# Substitutions in a minibinder against a Fusobacteriales 10 kDa chaperonin

Target sequence: MLKPMGDRVLVIQLDYETKTKSGIILNDTTKTEITKAKVVETSNDKENIKKDDIVYFSKYKGEVIKYDEKEYMLVEIKDILAKEQK

Starting binder sequence: SEPLPGETPEERDERDYRYYLRMLVQRMNDFREARARFRAFVREHGADPNSPEYRELRDQYQAAGRNALRSLGIAMEKFPEEFQEARREMEALQ

In silico complex, binder last:
């Protein structure tokens, strides 16, 4: 597994769902400025960000990287705008 | 990618192709969008490296361009012939 360094997280972008259980469309198809992603690995535990957390960041702040035939993104922890709480 | 249960090699390649195409299209759209914003700003306000807004739009344009090029490289590694048109289009955007 690829280990991020220097206060970074390795994430995989999540697809937006276009409908809820009730059929309501949540995703605006025009454009988004925010990427939703799942944390695959962390460089450290800063900001209490852990593996499997769901995080949000500006789409321009993720750096695309290939690993094991998939696209991941490296994101500096300082650029994470929000994470989901459980 | 790992094969799914009952999946033929041809079905796996088609799934991989659609995955890479979907990712590349998204990155190229982001690049076109950032390029358009940057060019519109420069047309209206000029190219001033001391302007924070100019620098932000330039940085977004450059970041989107790098990501689109990376996604193209990933796609072409497995499907070099299938993504030649996308490569030519990327060259035109730069």

The target was the 10 kDa chaperonin from Fusobacteriales, and the binder was a 94-residue minibinder that met it with two helices. The site centred on target K59 and Y60, in a helix, and on the target strand residues E63 to K66, K70 and E71, with Q13 and several loops alongside. From binder helix 1, R27, D30 and R37 formed salt bridges with target E71, K59 and E33, respectively. Binder helix 2 ran from target Y60 along the strand to target K66.

All structures and binding outcomes described here were computed, not measured. Each mutant was made from the working design, meaning the best design up to that point, and compared with it.

## M23N

M23N, in binder helix 1, reduced predicted binding. Methionine had rested against target E71, and the shorter, polar asparagine did the same, while binder R70 gained a hydrogen bond to the backbone of target V64. These contacts did not explain the loss. The starting sequence remained the working design.

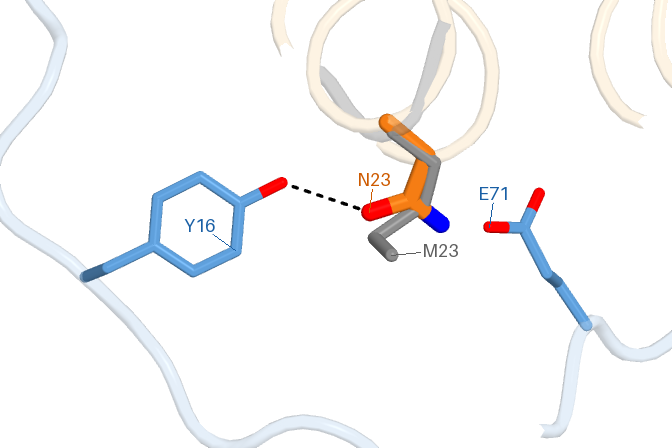
M23N beside target Y16 and E71, with the old binder laid onto the new pose; the old side chain is gray, the new one orange and the target residues blue. Only one of the repeated predictions is pictured each time, with dashes for its possible hydrogen bonds; the discussion ignores those that don't recur across predictions.

## S71V

With S71V in helix 2, the binder underperformed in silico. The serine hydroxyl had formed a hydrogen bond with target E71, whereas valine, which has no polar group on its side chain, leaned on target V64. A small polar residue may have suited the space beside the carboxylate better than a branched, nonpolar one. Serine was kept.

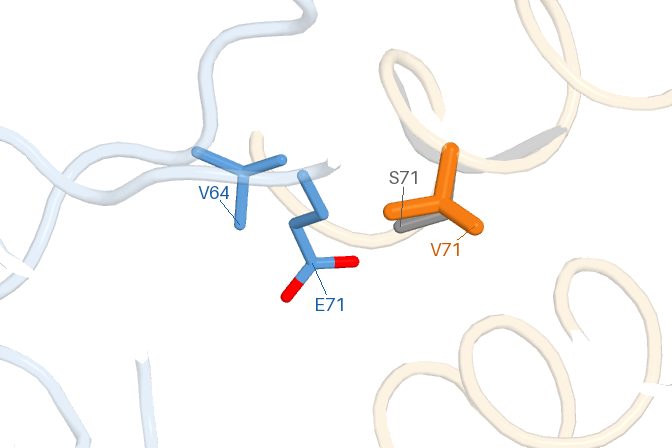
S71V with target V64 and E71, the old binder superimposed on the new pose.

## Q60E

The helix 2 substitution Q60E brought a large predicted loss. Glutamine had lain against target Y60, and the mutant could not be placed reliably on the target. Glutamate has nearly the same shape, so its negative charge, perhaps partly buried against the aromatic ring, was the likely difficulty. Glutamine stayed.

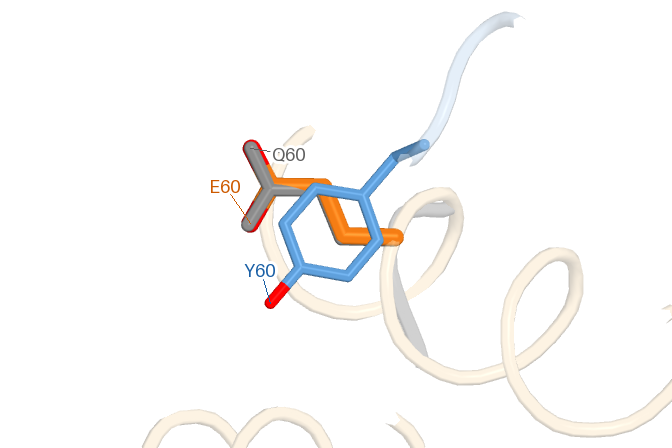
Q60E next to target Y60, with the mutant laid onto the earlier design's pose.

## R70H

The R70H mutant, also in helix 2, was predicted to bind worse. Arginine had formed a salt bridge with target E63 and touched target V64. Histidine kept the V64 contact and hydrogen-bonded to that residue's backbone, but the salt bridge was gone. Being shorter and mostly neutral, it probably could not make up for the lost charge pair, and it was not adopted.

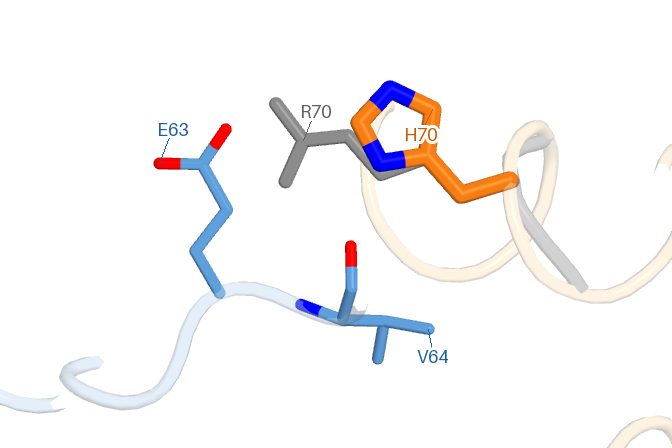
R70H with target E63 and V64.

## I74P

I74P, in helix 2, came out far behind in the prediction. Isoleucine had sat against target K66 and E71, and no dependable pose emerged with proline. Proline lacks the backbone NH that a helix uses for hydrogen bonding, so it may have distorted this stretch as well as removing the isoleucine's packing. The mutant was dropped.

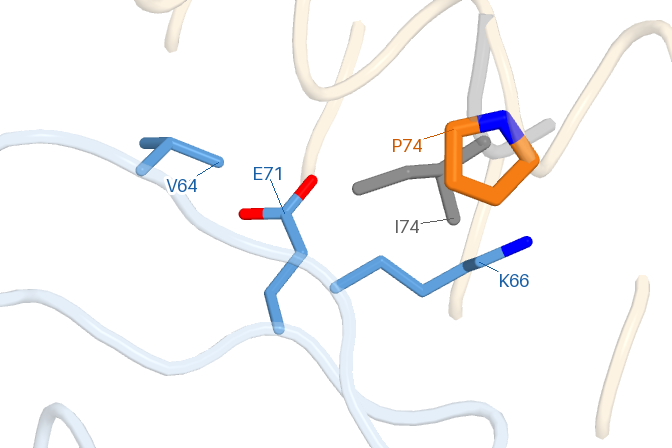
I74P near target V64, K66 and E71, with the mutant placed in the earlier design's pose.

## Q26T

Q26T, in helix 1, improved predicted binding. Glutamine had formed a hydrogen bond with target Q13. Threonine instead packed against target Y16 and hydrogen-bonded to the backbone of target E17, and the neighbouring binder residue V25 also came into contact with E17. Its short side chain, offering both a methyl and a hydroxyl, apparently let the helix engage this target loop. The Q26T mutant became the working design.

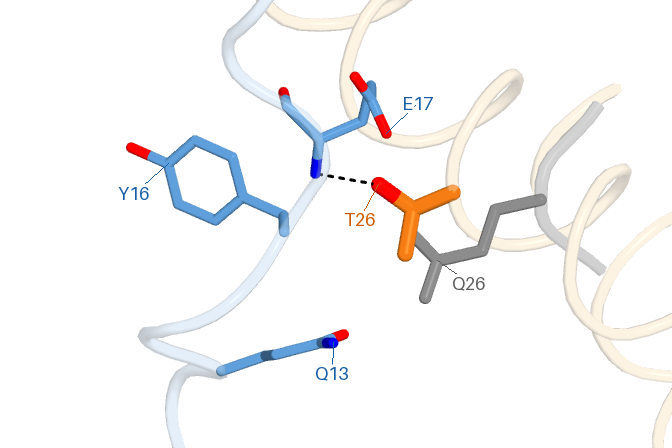
Q26T with target Q13, Y16 and E17.

## S1H

S1H, in the binder's N-terminal loop, sharply reduced predicted binding. Serine had made a hydrogen bond to target E69 through its backbone, and the histidine mutant had no trustworthy placement. Since histidine has the same backbone atoms, that contact gave no clear reason for so large an effect. Serine was retained.

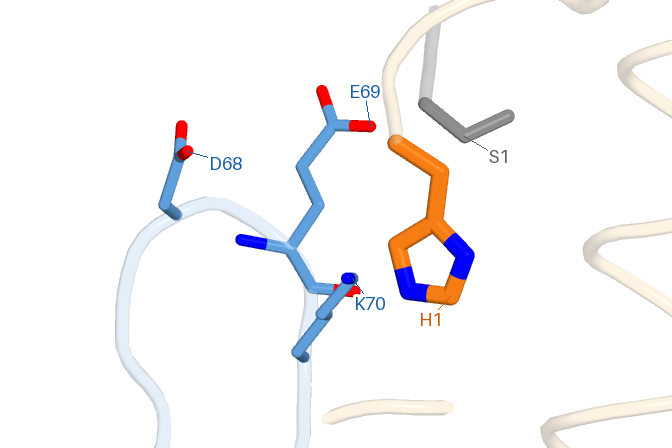
S1H near target D68, E69 and K70, with the mutant overlaid on the earlier design's pose.

## D30H

The helix 1 mutant D30H underperformed by a wide margin in silico. Aspartate had both packed against target K59 and formed a salt bridge with it, while the position of the mutant on the target was uncertain. A bulkier ring with no negative charge was presumably a poor partner for the lysine. The working design kept its aspartate.

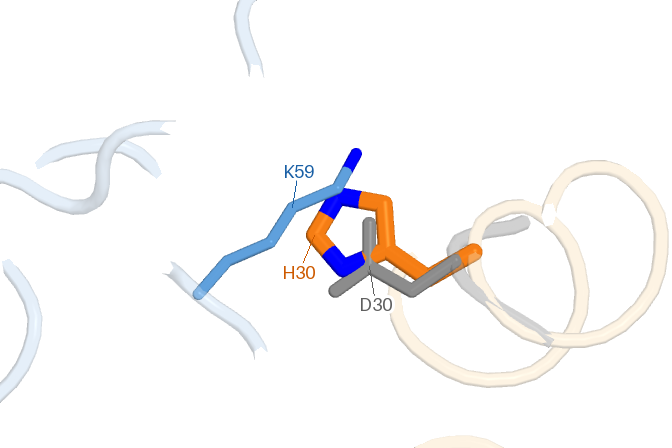
D30H beside target K59, with the mutant shown in the earlier design's pose.

## A64M

A64M, in helix 2, left predicted binding about unchanged. Methionine lay against target Y60, as alanine had. Elsewhere, binder R70 gained a hydrogen bond to the backbone of target V64, while binder R22 lost contact with target E17 and binder A34 with target Y60. The position seemed to tolerate a longer nonpolar side chain without net benefit, and the substitution was not carried forward.

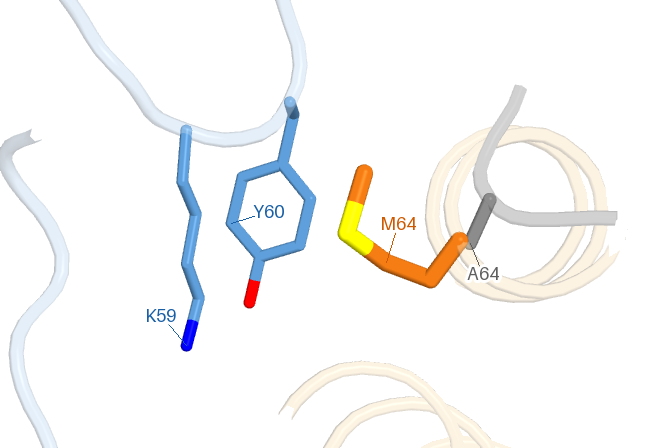
A64M with target K59 and Y60.

## N67V

With N67V in helix 2, the binder was predicted to bind much worse. Asparagine had hydrogen-bonded to the backbone of target G62 and V64 and rested against V64. The mutant yielded no reliable complex. An amide can satisfy exposed backbone groups along a strand and valine cannot, which probably accounted for the loss. Asparagine stayed.

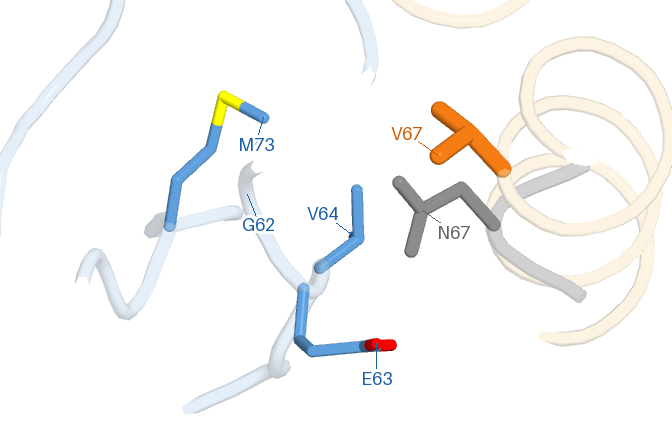
N67V with target G62, E63, V64 and M73.

## E33F

E33F, in binder helix 1, produced a large predicted loss. In the working design this glutamate formed salt bridges with target K31 and K59, and with phenylalanine the binder could not be positioned with any certainty. The likely cause was the exchange of an acid between lysines for a large, uncharged ring. The mutant was set aside.

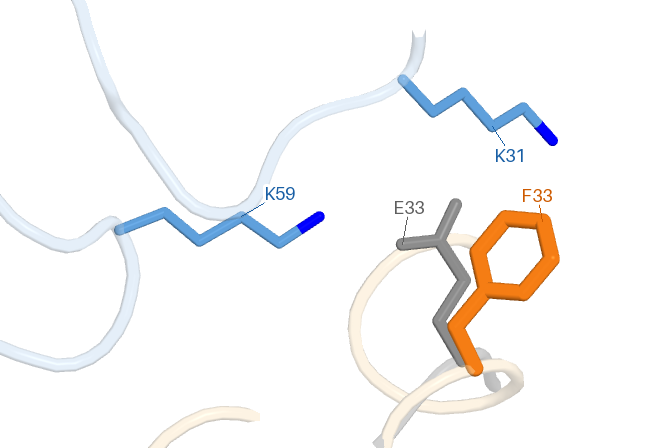
Binder E33F near target K31 and K59, with the mutant laid onto the earlier design's pose.

## T26D

T26D, in helix 1, fell far behind the working design in the prediction. Threonine's packing against target Y16 and its hydrogen bond to the backbone of target E17 disappeared, as did the contact between binder V25 and E17. Aspartate instead formed salt bridges with target K19 and K31, and its backbone hydrogen-bonded to K31. The new charge pairs were apparently worth less than the fit against Y16 and E17, which glutamine had also lacked. Threonine was kept.

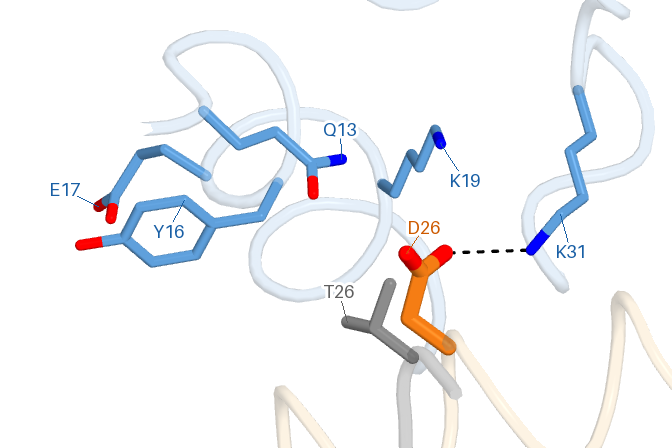
T26D with target Q13, Y16, E17, K19 and K31.

## Q60I and S71R

Made together in helix 2, Q60I and S71R greatly reduced predicted binding. Binder Q60 had touched target Y60 and binder S71 had hydrogen-bonded to target E71, but the double mutant gave no credible pose. Arginine might have been too large for the serine's space, despite the nearby acid, or isoleucine might have fitted poorly against the tyrosine. Their effects could not be separated, and neither was kept.

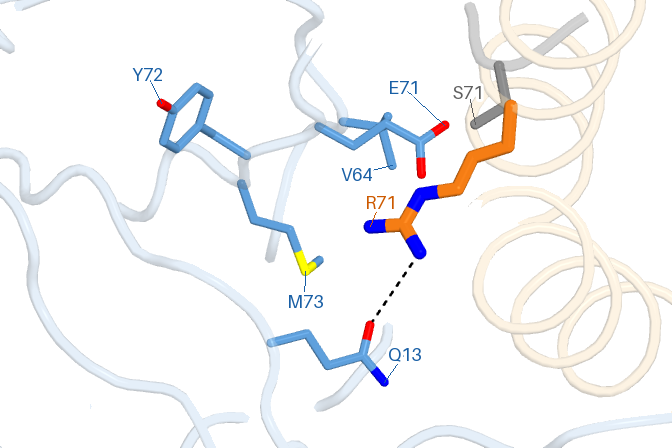
S71R with target Q13, V64, E71, Y72 and M73.

## I74W

The helix 2 mutant I74W outperformed the working design in silico. Isoleucine had reached target K66 and E71, and tryptophan covered these along with target V64 and I65. Its broad ring probably made fuller use of the strand surface, including the nonpolar stems of the charged side chains.

Elsewhere, binder R70 gained a hydrogen bond to the backbone of target V64, and binder K78 a salt bridge with target E69. The binder also gave up Y20's hydrogen bond to the backbone of target E69, T26's packing against target Y16 and R37's salt bridge with target E33. The working design now carried Q26T and I74W.

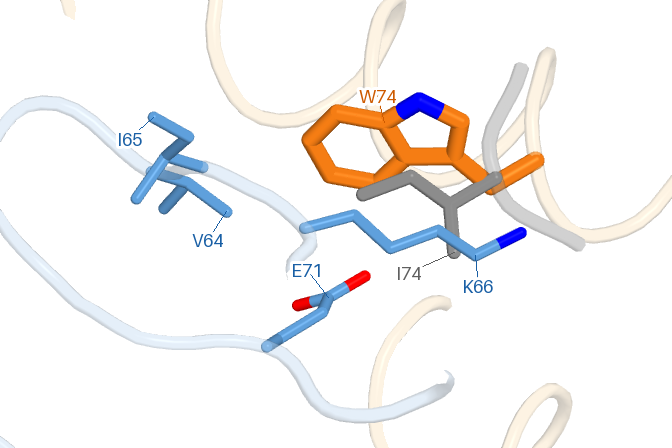
I74W with target V64, I65, K66 and E71.

## S1R and Y19N

Combining S1R in the N-terminal loop with Y19N in helix 1 led to a large predicted loss. Arginine settled against target E69, which serine had only grazed in this working design. Tyrosine had packed against target K70 and hydrogen-bonded to the backbone of target E71, whereas asparagine merely brushed target E69.

Binder T26 and S71 also lost their hydrogen bonds to the target, although binder R37 regained its salt bridge with target E33 and binder R70 gained packing against target V64. Removal of the tyrosine was a plausible cause, but neither substitution was tested alone. Both were discarded.

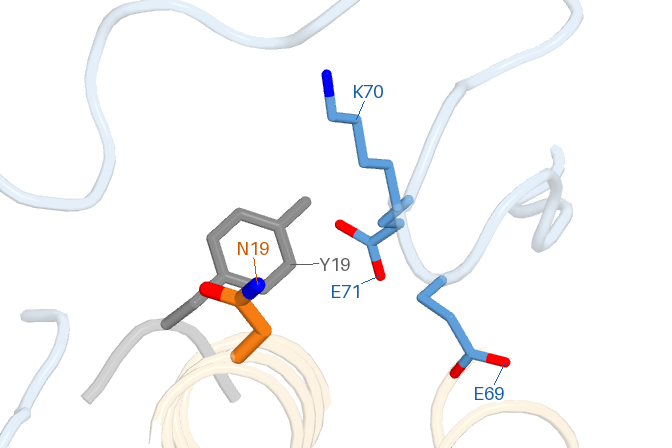
Y19N with target E69, K70 and E71.

## Y20K and R66E

The mutant carrying Y20K in helix 1 and R66E in helix 2 was predicted to bind far worse. Binder Y20 had hydrogen-bonded to target E69, and binder R66 had formed a salt bridge with target E63. The mutant's arrangement on the target was unresolved. Charge reversal may have turned attraction to E63 into repulsion, though loss of the aromatic ring could also have contributed. The working design stayed as it was.

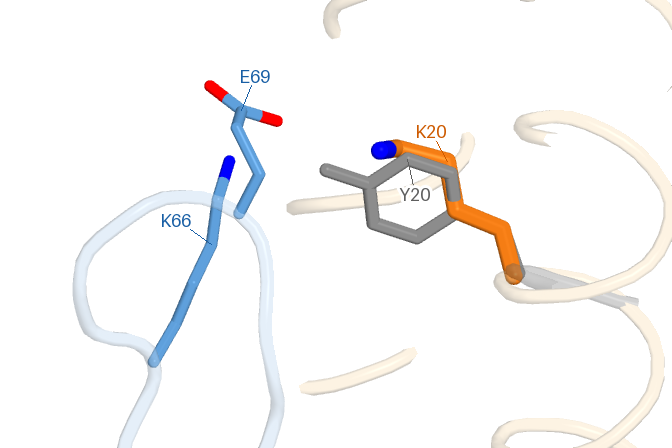
Y20K near target K66 and E69, with the mutant set onto the earlier design's pose.

## Y20W and M23N

Y20W and M23N, both in helix 1, together gave a predicted gain. Tryptophan exchanged tyrosine's hydrogen bond with target E69 for packing against target K66 and E71. Asparagine touched target Y16 and E71, just as methionine had in the working design. Binder T26 and R70 gained packing against target Y16 and V64, respectively, and binder R37 recovered its salt bridge with target E33. The links from binder S71 to target E71 and from binder K78 to target E69 were lost.

M23N alone had underperformed in the starting design, which suggested a contribution from the tryptophan. However, the background had changed and Y20W was never tested alone, so the gain could be assigned only to the pair. Both were carried forward.

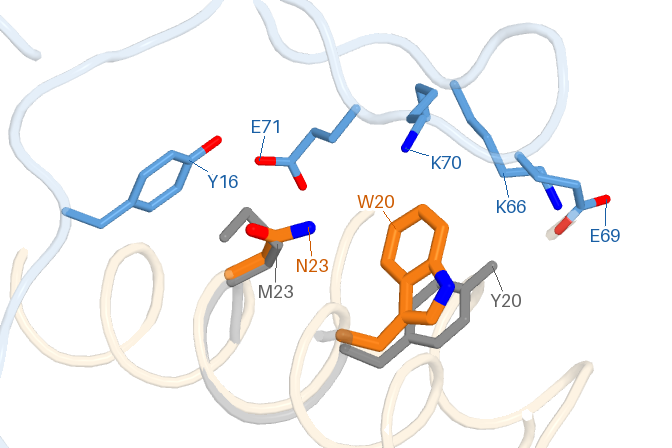
Y20W and M23N with target Y16, K66, E69, K70 and E71.

## The final design: Y20W, M23N, Q26T and I74W

The best design overall combined these four substitutions. It came out far ahead of the starting design in the prediction, and its interface was modelled with confidence.

Final binder sequence: SEPLPGETPEERDERDYRYWLRNLVTRMNDFREARARFRAFVREHGADPNSPEYRELRDQYQAAGRNALRSLGWAMEKFPEEFQEARREMEALQ

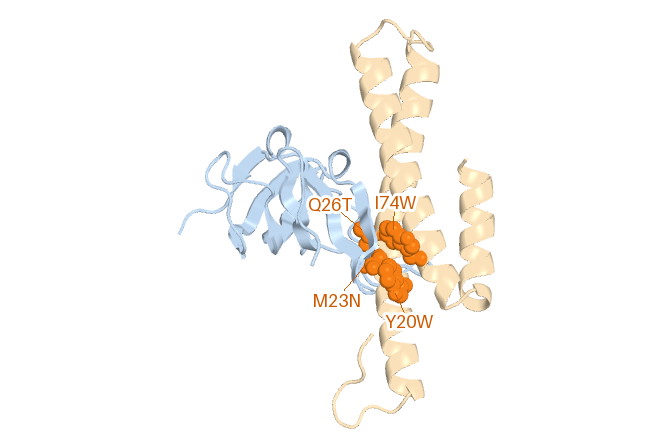
The whole final complex, with the target pale blue, the binder pale orange and the side chains that differ from the start shown as orange spheres.

## What the target wants from a binder

The predictions favored broad aromatic side chains over the target strands, with binder W74 across target V64 to K66 and E71, and binder W20, in the company of N23, against target K66 and E71. Binder Y19 lay against target K70 and bonded to the adjoining backbone. At binder position 26 they favored threonine, small and neutral, against the target loop at Y16 and E17.

Around this packing, the favored designs kept matched polar groups. Acids at binder positions 30 and 33 faced target K59, with the latter also reaching target K31. Arginines at binder positions 66 and 70 faced target E63, and the amide of binder N67 bonded to the target backbone. Binder R27 and R37 also formed salt bridges but were never varied. Next to target Y60, neutral glutamine was preferred at binder position 60, while position 64 accepted either alanine or methionine.

The predictions disfavored proline at binder position 74, an acid at 26 or 60, valine at 67 or 71, and rings in place of the charged residues at 30, 33 and 70. Histidine at position 1 was also disfavored, for no evident reason. The evidence against shortening binder Y19 or reversing the charge of binder R66 came only from double mutants. Extra salt bridges did not ensure a predicted gain, and at position 26 the predictions favored keeping the close fit to the target loop.